How does a binder grip a surface that offers so little to hold? This site on a DUF4240 domain-containing protein from Cutaneotrichosporon is largely helical and rich in alanine, whose methyl groups provide only shallow nonpolar relief. Leucines, a histidine, a tyrosine and loop arginines add bulk, polarity and charge. Every structure and outcome here is computed, and none rests on a binding measurement.

Target sequence: MATLTPDDFWATIASAWSQVRGGKHATSAICTKRSYLRPAAVLAINALLPDMLKALERSLRSYSKADLRAWDEYVHAAVDELNRPDVRAALDSASDDSFMFARAWIVCAGREYYACVEGMPAAFAVHYQWADDILSTAQRACRQPRQGRRSMSESRRIRHQNDEM

Starting binder, a 76-residue minibinder: MPTKEELKENIDFLEYILKAQPGTEELIKYIKEVKERSIEEIEKVAEEFKEKGGKEYALAEQYLKSAAEVKKIEEQ

Structure prediction before any mutation:
């Protein structure tokens, strides 16, 4: 049975940013109501995001199979919560895929920015085309051996199931 | 439209993020010198950085774009 809560999900993302040089500063900056800073904050987040996702994957390697499944459900639920016409209009997304990737990016930027976009998309959303890897991070964590936790064959089954999204 | 002061805050922010990255000391020295050049020269170097790619050059590109905008305001 999974023990991971929604608060744990967001805390895992925040912890990953704290392990990246400049990550907390960049993710704090994007939450600003000062719209002139937001494009620079977006660029900084995009530049640091690969390092953050690696830190996130390392954290997830210690999670149980049930908690990894719950994490994957939380990330997809958060992305789906932003699947709204007002969010799409604010992001000016050209395709369904780019809209999904932009929403995934907002989740990567952390709980505070996510809440800003969810509540006031026209004020906070920015055009984005950078990364989609958060959607597969649990799968990648499952493929890496953990001390005594699971076999490689289980990891391949989990990855196959997750591709349905 | 951002003010000159707002653009300078962007420059300082980008410098801070870039300084946090390993191995950027010479790049930072270079872009600080480049930002004092003409608008055309600043924009040319920024375009060269855009083509190089990677996180350090992307941050440096935006640093220089912001610096070019400051200089455009100063020359109005």
């Amino acid at each position: 049975m999974a023990t991971l809560t929604p608060d744990d999900f967001w805390a895992t993302i925040a912890s990953a940013w704290s392990q990246v040089r400049g990550g907390k500063h960049a993710t704090s900056a994007i939450c600003t109501k000062r719209s002139y800073l937001r494009p620079a904050a977006v660029l900084a987040i995009n530049a640091l995001l690969p390092d953050m996702l690696k830190a996130l994957e390392r954290s997830l390697r210690s999670y149980s199979k049930a908690d990894l499944r719950a994490w994957d459900e939380y990330v997809h639920a958060a992305v789906d919560e932003l699947n709204r016409p007002d969010v799409r209009a604010a992001l000016d997304s050209a395709s369904d895929d780019s809209f999904m990737f932009a929403r995934a990016w907002i989740v990567c930027a952390g709980r505070e920015y996510y809440a800003c976009v969810e509540g006031m998309p026209a004020a906070f959303a920015v055009h984005y085309q950078w990364a989609d890897d958060i959607l597969s991070t649990a799968q990648r964590a499952c493929r890496q051996p953990r001390q005594g936790r699971r076999s490689m064959s289980e990891s391949r089954r989990i990855r196959h199931q997750n591709d349905e999204m | 439209m951002p003010t000159k002061e707002e653009l300078k805050e962007n420059i300082d922010f980008l410098e801070y993020i870039l300084k946090a990255q390993p191995g950027t000391e010479e790049l930072i020295k270079y872009i600080k010198e480049v930002k004092e050049r003409s608008i055309e020269e600043i924009e040319k170097v920024a375009e060269e950085f855009k083509e190089k790619g990677g996180k350090e050059y992307a941050l440096a590109e935006q640093y220089l774009k912001s610096a070019a905008e400051v200089k455009k305001i100063e020359e109005q």

The binder meets the site mainly through helix 1, with support from helix 4. Target residues are always marked as such, and all others belong to the binder. Each trial modifies the current lead, initially the starting design, and is judged against it.

Trial 1. What does E9→N do in helix 1?

Result: The calculation disfavors it. E9 forms a salt bridge with target R34, and both hydrogen-bonds to and rests against target Y36. The shorter, neutral N9 only grazes target R34. Losing the charge pair and the tyrosine contact probably accounts for the setback.

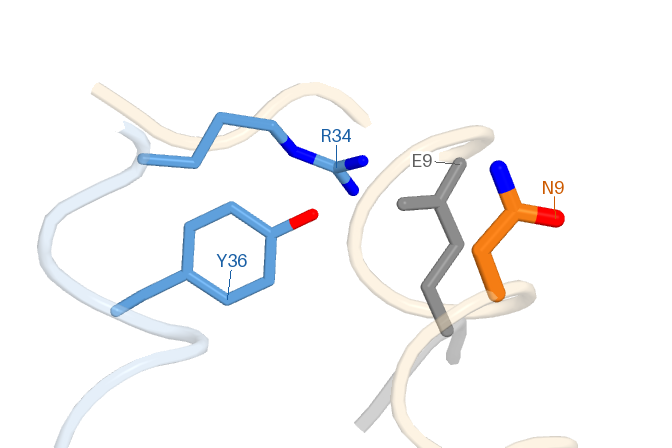
E9→N beside target R34 and Y36, with the old side chain gray, the new one orange and target residues blue. These views use one predicted model apiece and draw its polar contacts as dashes; the description keeps to bonds found in a majority of the models.

Trial 2. How does P2→G + F13→A + L14→F fare?

Result: This is expected to be a much weaker binder. No reliable bound arrangement emerges. In the lead, loop residue P2 brushes target Y36, L14 lies on target A40, and F13 spreads across target H25, A26, A29, L37, A40, A41 and A44. Removing that ring is a natural suspect, but the three substitutions cannot be separated here.

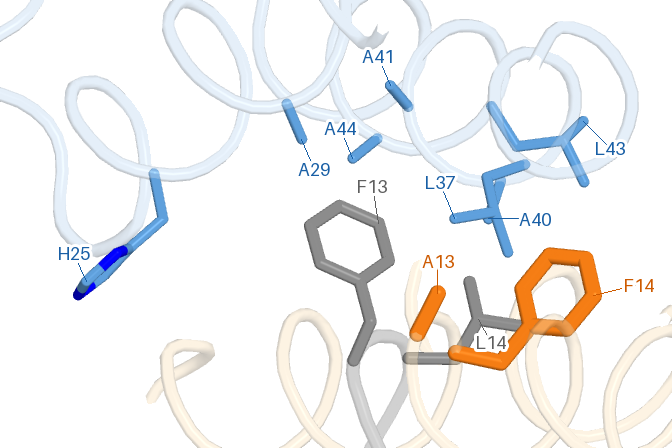
F13→A and L14→F among target H25, A29, L37, A40, A41, L43 and A44.

Trial 3. What follows from Q62→R in helix 4?

Result: The calculation favors it, and it becomes the current lead. Both side chains lie against target L43. Elsewhere, the A20 backbone gains a hydrogen bond to target R21, while N10 and Q21 lose theirs to the target backbone and I17 leaves target H25. Arginine's longer stem may cover the leucine better, though these mixed changes give no clear explanation.

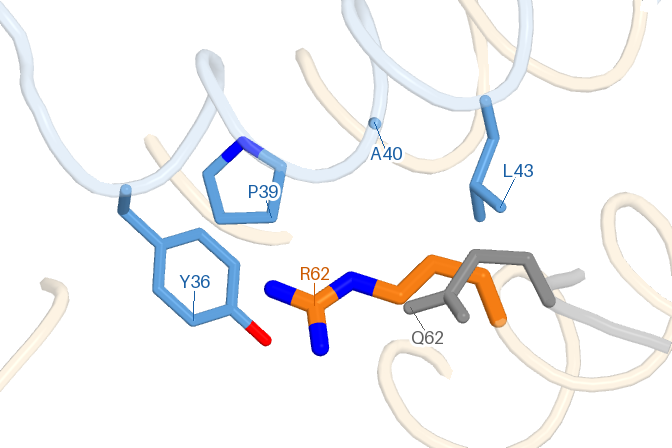
Q62→R with target Y36, P39, A40 and L43.

Trial 4. Can leucine stand in for phenylalanine, as F13→L?

Result: The substitution is strongly disfavored by the calculation. L13 still reaches target H25, A29, A40 and A41, but loses target A26, L37 and A44. Being hydrophobic seems insufficient: a broad ring can span this alanine-lined patch where a smaller, branched side chain falls short.

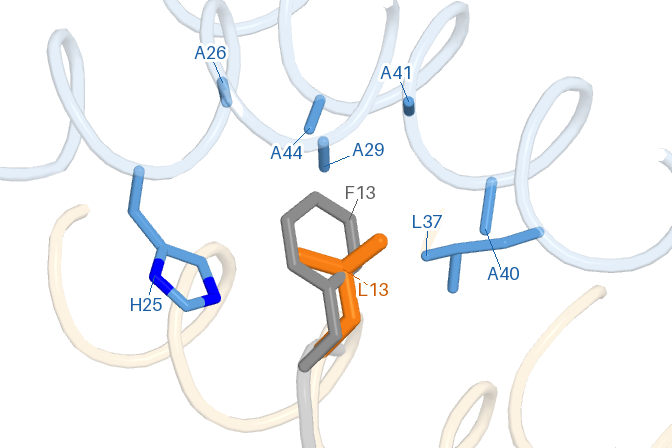
F13→L amid target H25, A26, A29, L37, A40, A41 and A44.

Trial 5. What if the ring sits one turn along helix 1, with F13→N + I17→Y?

Result: A weaker binder is expected. N13 retains only target H25. Where I17 touched target G22 and A44, Y17 covers target H25, A26, A40, A41 and A44 and hydrogen-bonds to the histidine. S66 also gains a hydrogen bond to target Y36. The tyrosine may partly replace the missing ring, but target A29 and L37 lose that cover.

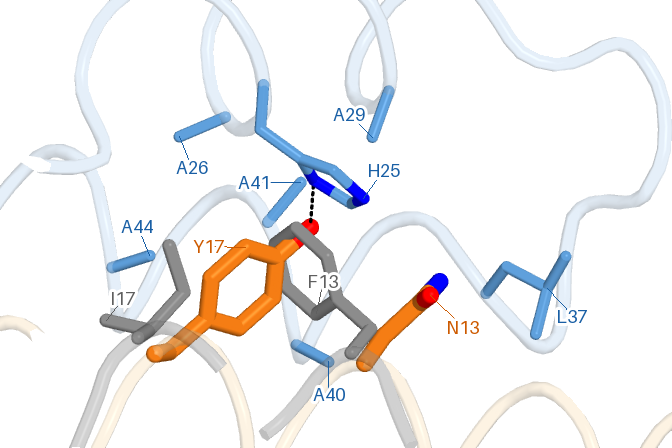
I17→Y and F13→N with target H25, A26, A29, L37, A40, A41 and A44.

Trial 6. Where does P2→L + L14→A take the design?

Result: The calculation heavily disfavors the pair. L2 rests on target Y36, as P2 does in the lead, whereas A14 has no lasting hold on the target. The lost contact between L14 and target A40 is the likelier cause, though neither substitution is tested alone.

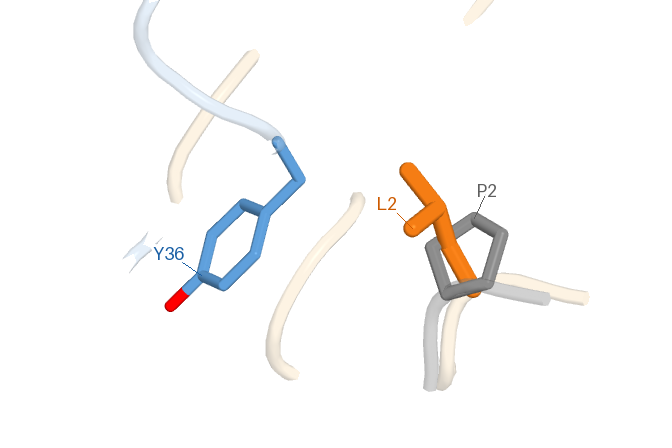
P2→L at target Y36, with the old binder laid onto the new pose.

Trial 7. How does R62→T compare?

Result: It is expected to bind more weakly. T62 still meets target L43, and a hydrogen bond to target R21 passes from A20 to Q21. The contacts do not settle the cause, but short, β-branched threonine generally suits a helix less well than arginine.

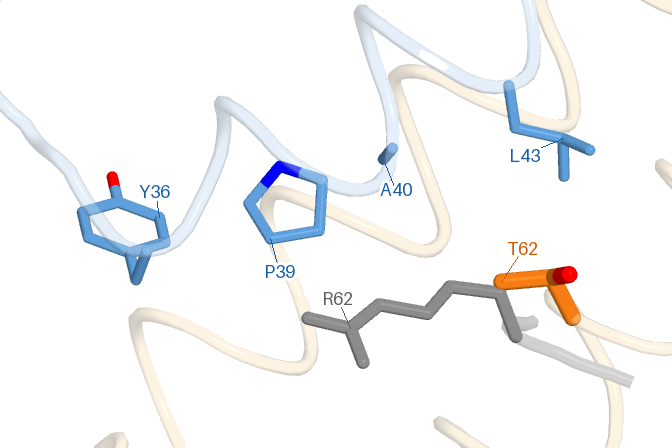
R62→T near target Y36, P39, A40 and L43.

Trial 8. What happens with Y16→N in helix 1?

Result: The change is disfavored by the calculation. Y16 leans on target H25, which N16 hardly reaches, and L59 also loses contact with target L43. An aromatic face probably partners the histidine better than a small amide does.

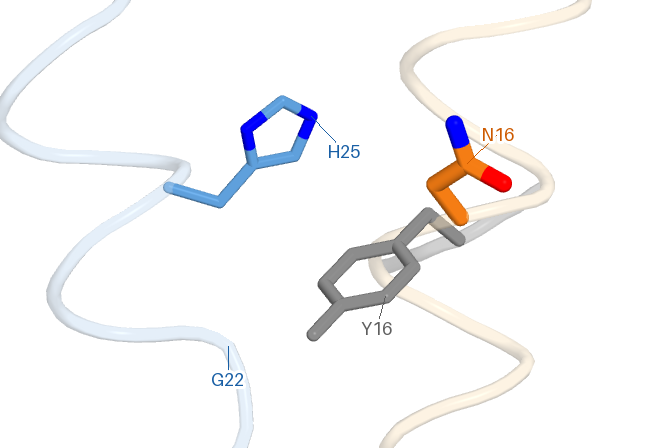
Y16→N beside target G22 and H25.

Trial 9. What comes of N10→L + A20→W, both in helix 1?

Result: Predicted binding weakens. N10 touches target Y36 and L37, while L10 keeps only the leucine. W20 stays against target R21 but lacks the backbone hydrogen bond that A20 makes to it. Extra hydrophobic bulk adds no new partners, and either substitution could be responsible.

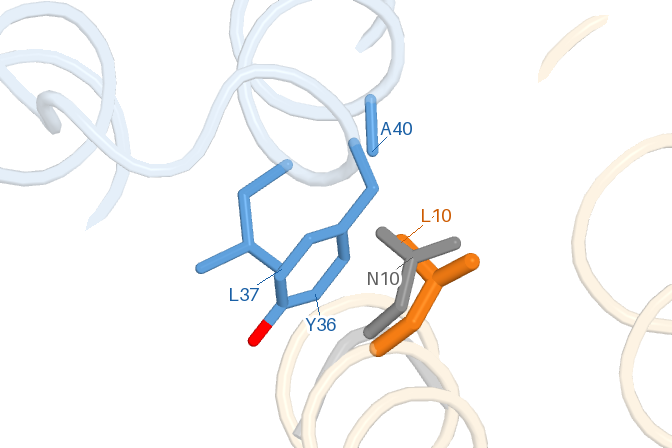
N10→L with target Y36, L37 and A40.

Trial 10. And A20→K on its own?

Result: A far weaker binder is expected. K20 lies against target R21 and G22, but the backbone hydrogen bond disappears and L59 leaves target L43. Gains at E9, N10 and I17 do not compensate. Repulsion between the lysine and the target arginine is a plausible reason.

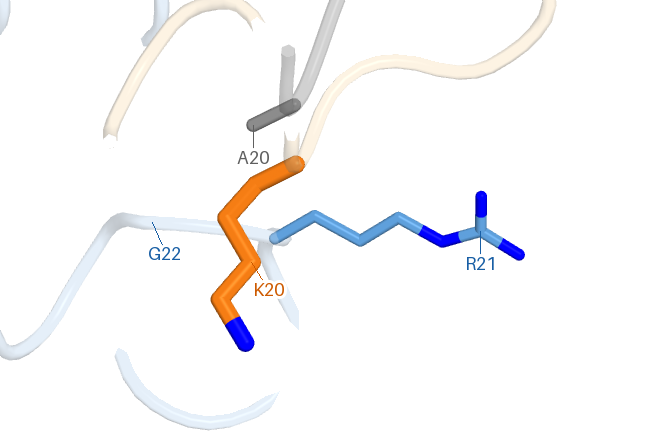
A20→K next to target R21 and G22.

Trial 11. How does the site receive F13→K + R62→W?

Result: The calculation strongly disfavors this combination. The binder has no dependable placement, so its new contacts cannot be read. Putting a charge on the nonpolar patch under F13 is probably costly, and the effect of tryptophan near target L43 remains unknown.

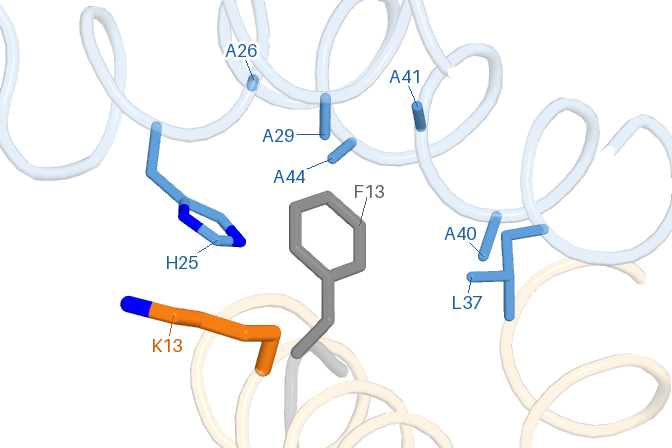
F13→K with target H25, A26, A29, L37, A40, A41 and A44.

Trial 12. What does L14→Y bring?

Result: This variant is expected to be a weaker binder. Y14 keeps target A40 and adds target L43, but F13 loses target A26 and L59 loses target L43. The larger ring may unsettle its neighbors, so a contact gained locally need not improve the whole interface.

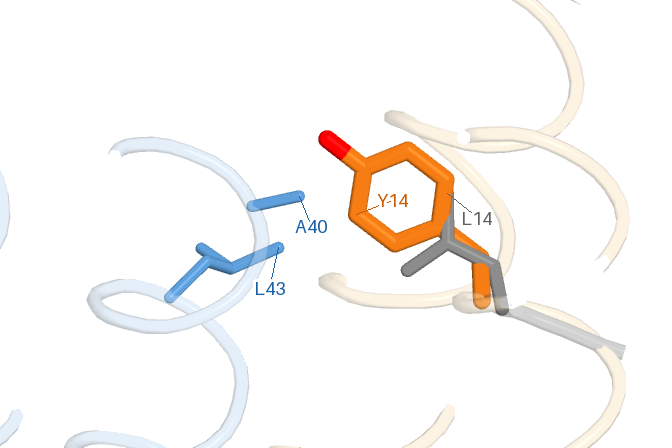
L14→Y at target A40 and L43, with the old binder laid onto the new pose.

Trial 13. What is the effect of P2→G alone?

Result: It is disfavored by the calculation. Proline's ring sits against target Y36, while glycine has no side chain and makes no persistent contact. A nonpolar group here seems useful. The drop is smaller than in trial 2, suggesting that the substitutions at 13 and 14 added to that loss.

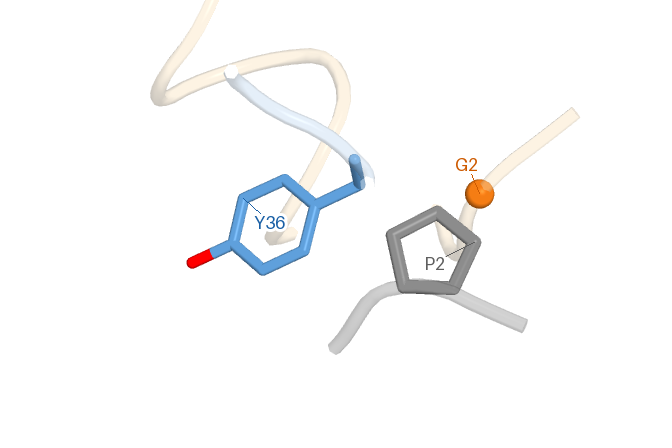
P2→G beside target Y36.

Trial 14. How about F13→L + L59→R?

Result: Much weaker binding is expected. No trustworthy complex is found. In the lead, L59 extends from helix 4 over target L43, A44 and A47, a nonpolar surface that may suit arginine poorly. F13→L is already very costly alone, so the share due to R59 is uncertain.

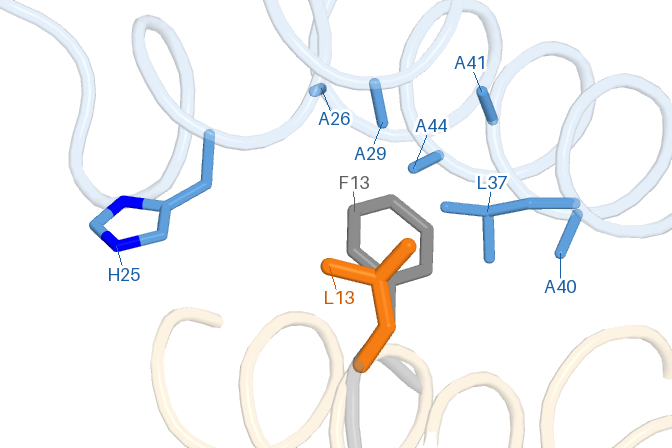
F13→L with target H25, A26, A29, L37, A40, A41 and A44, the variant laid onto the earlier design's pose.

Trial 15. What does P2→L + A20→V + R62→E yield?

Result: The trio is favored by the calculation and becomes the current lead. L2, V20 and E62 keep their predecessors' partners, target Y36, R21 and L43 respectively, although the backbone hydrogen bond at position 20 is lost. E9 now rests on target Y36, N10 hydrogen-bonds to its backbone, and I17 regains target H25. The same gains accompany A20→K, so they cannot by themselves explain the improvement, and no single substitution can take the credit.

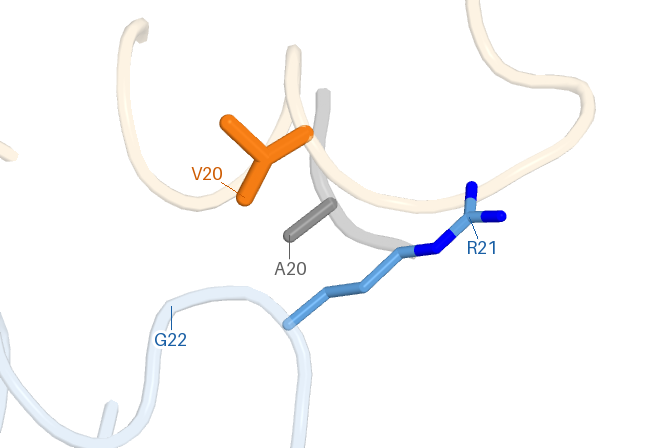
A20→V near target R21 and G22.

Trial 16. What happens on making E9→D + Q21→L?

Result: A stronger binder is expected, and both substitutions are carried forward. D9 preserves the salt bridge to target R34 and the hydrogen bond and packing with target Y36. Since asparagine is similar in length yet loses these, charge appears to matter more than reach. In the loop after helix 1, L21 trades glutamine's hydrogen bond to the target R21 backbone for nonpolar contact with target A47. Y16 gains target G22 as I17 leaves it, and N10 loses its bond to target Y36 and contact with target L37. Either substitution, or both, could supply the benefit.

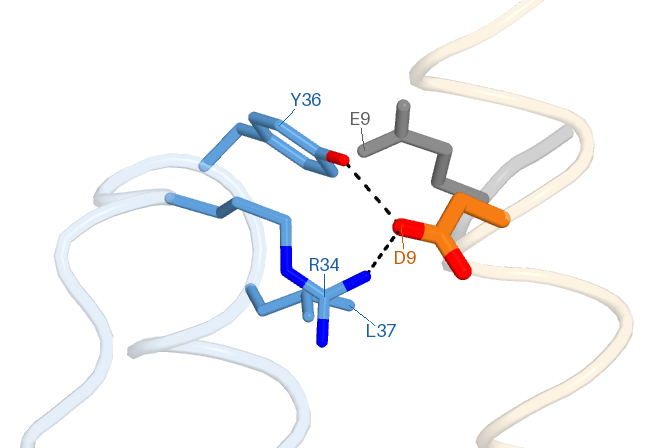
E9→D with target R34, Y36 and L37.

The trial 16 design is the best overall. It carries P2→L + E9→D + A20→V + Q21→L + Q62→E, has a confidently modelled interface, and is expected to be a much stronger binder than the start.

Final sequence: MLTKEELKDNIDFLEYILKVLPGTEELIKYIKEVKERSIEEIEKVAEEFKEKGGKEYALAEEYLKSAAEVKKIEEQ

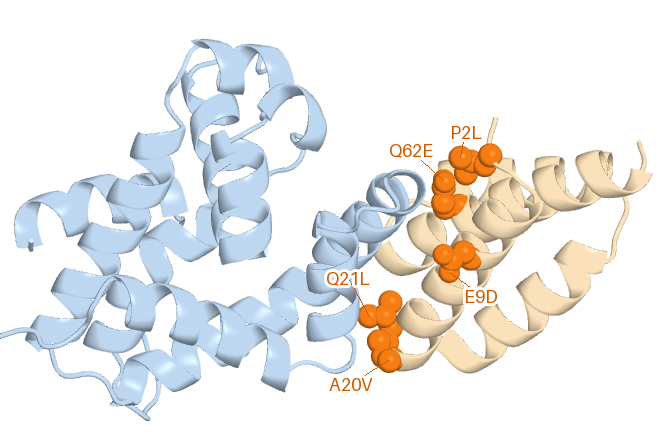
The whole final complex, with the target pale blue, the binder pale orange and side chains that differ from the start as orange spheres.

What, then, does this target want? The predictions favor phenylalanine at binder position 13, spanning the alanine-rich patch between target H25 and L37, with leucine at 14 on target A40 and an aromatic at 16 against target H25. They also favor an acid at 9 for target R34 and Y36, and proline or leucine at 2 against that tyrosine.

The best design surrounds these with I17 on target A44, a compact V20 at target R21, L21 and K55 at target A47, and L59 and E62 on target L43, though these choices are less directly tested. Position 62 appears to accept a long side chain of either charge. The predictions argue against shrinking or charging position 13, neutralizing 9, placing lysine at 20, putting tyrosine at 14 or threonine at 62, and stripping side-chain surface from 2, 16 or, probably, 14.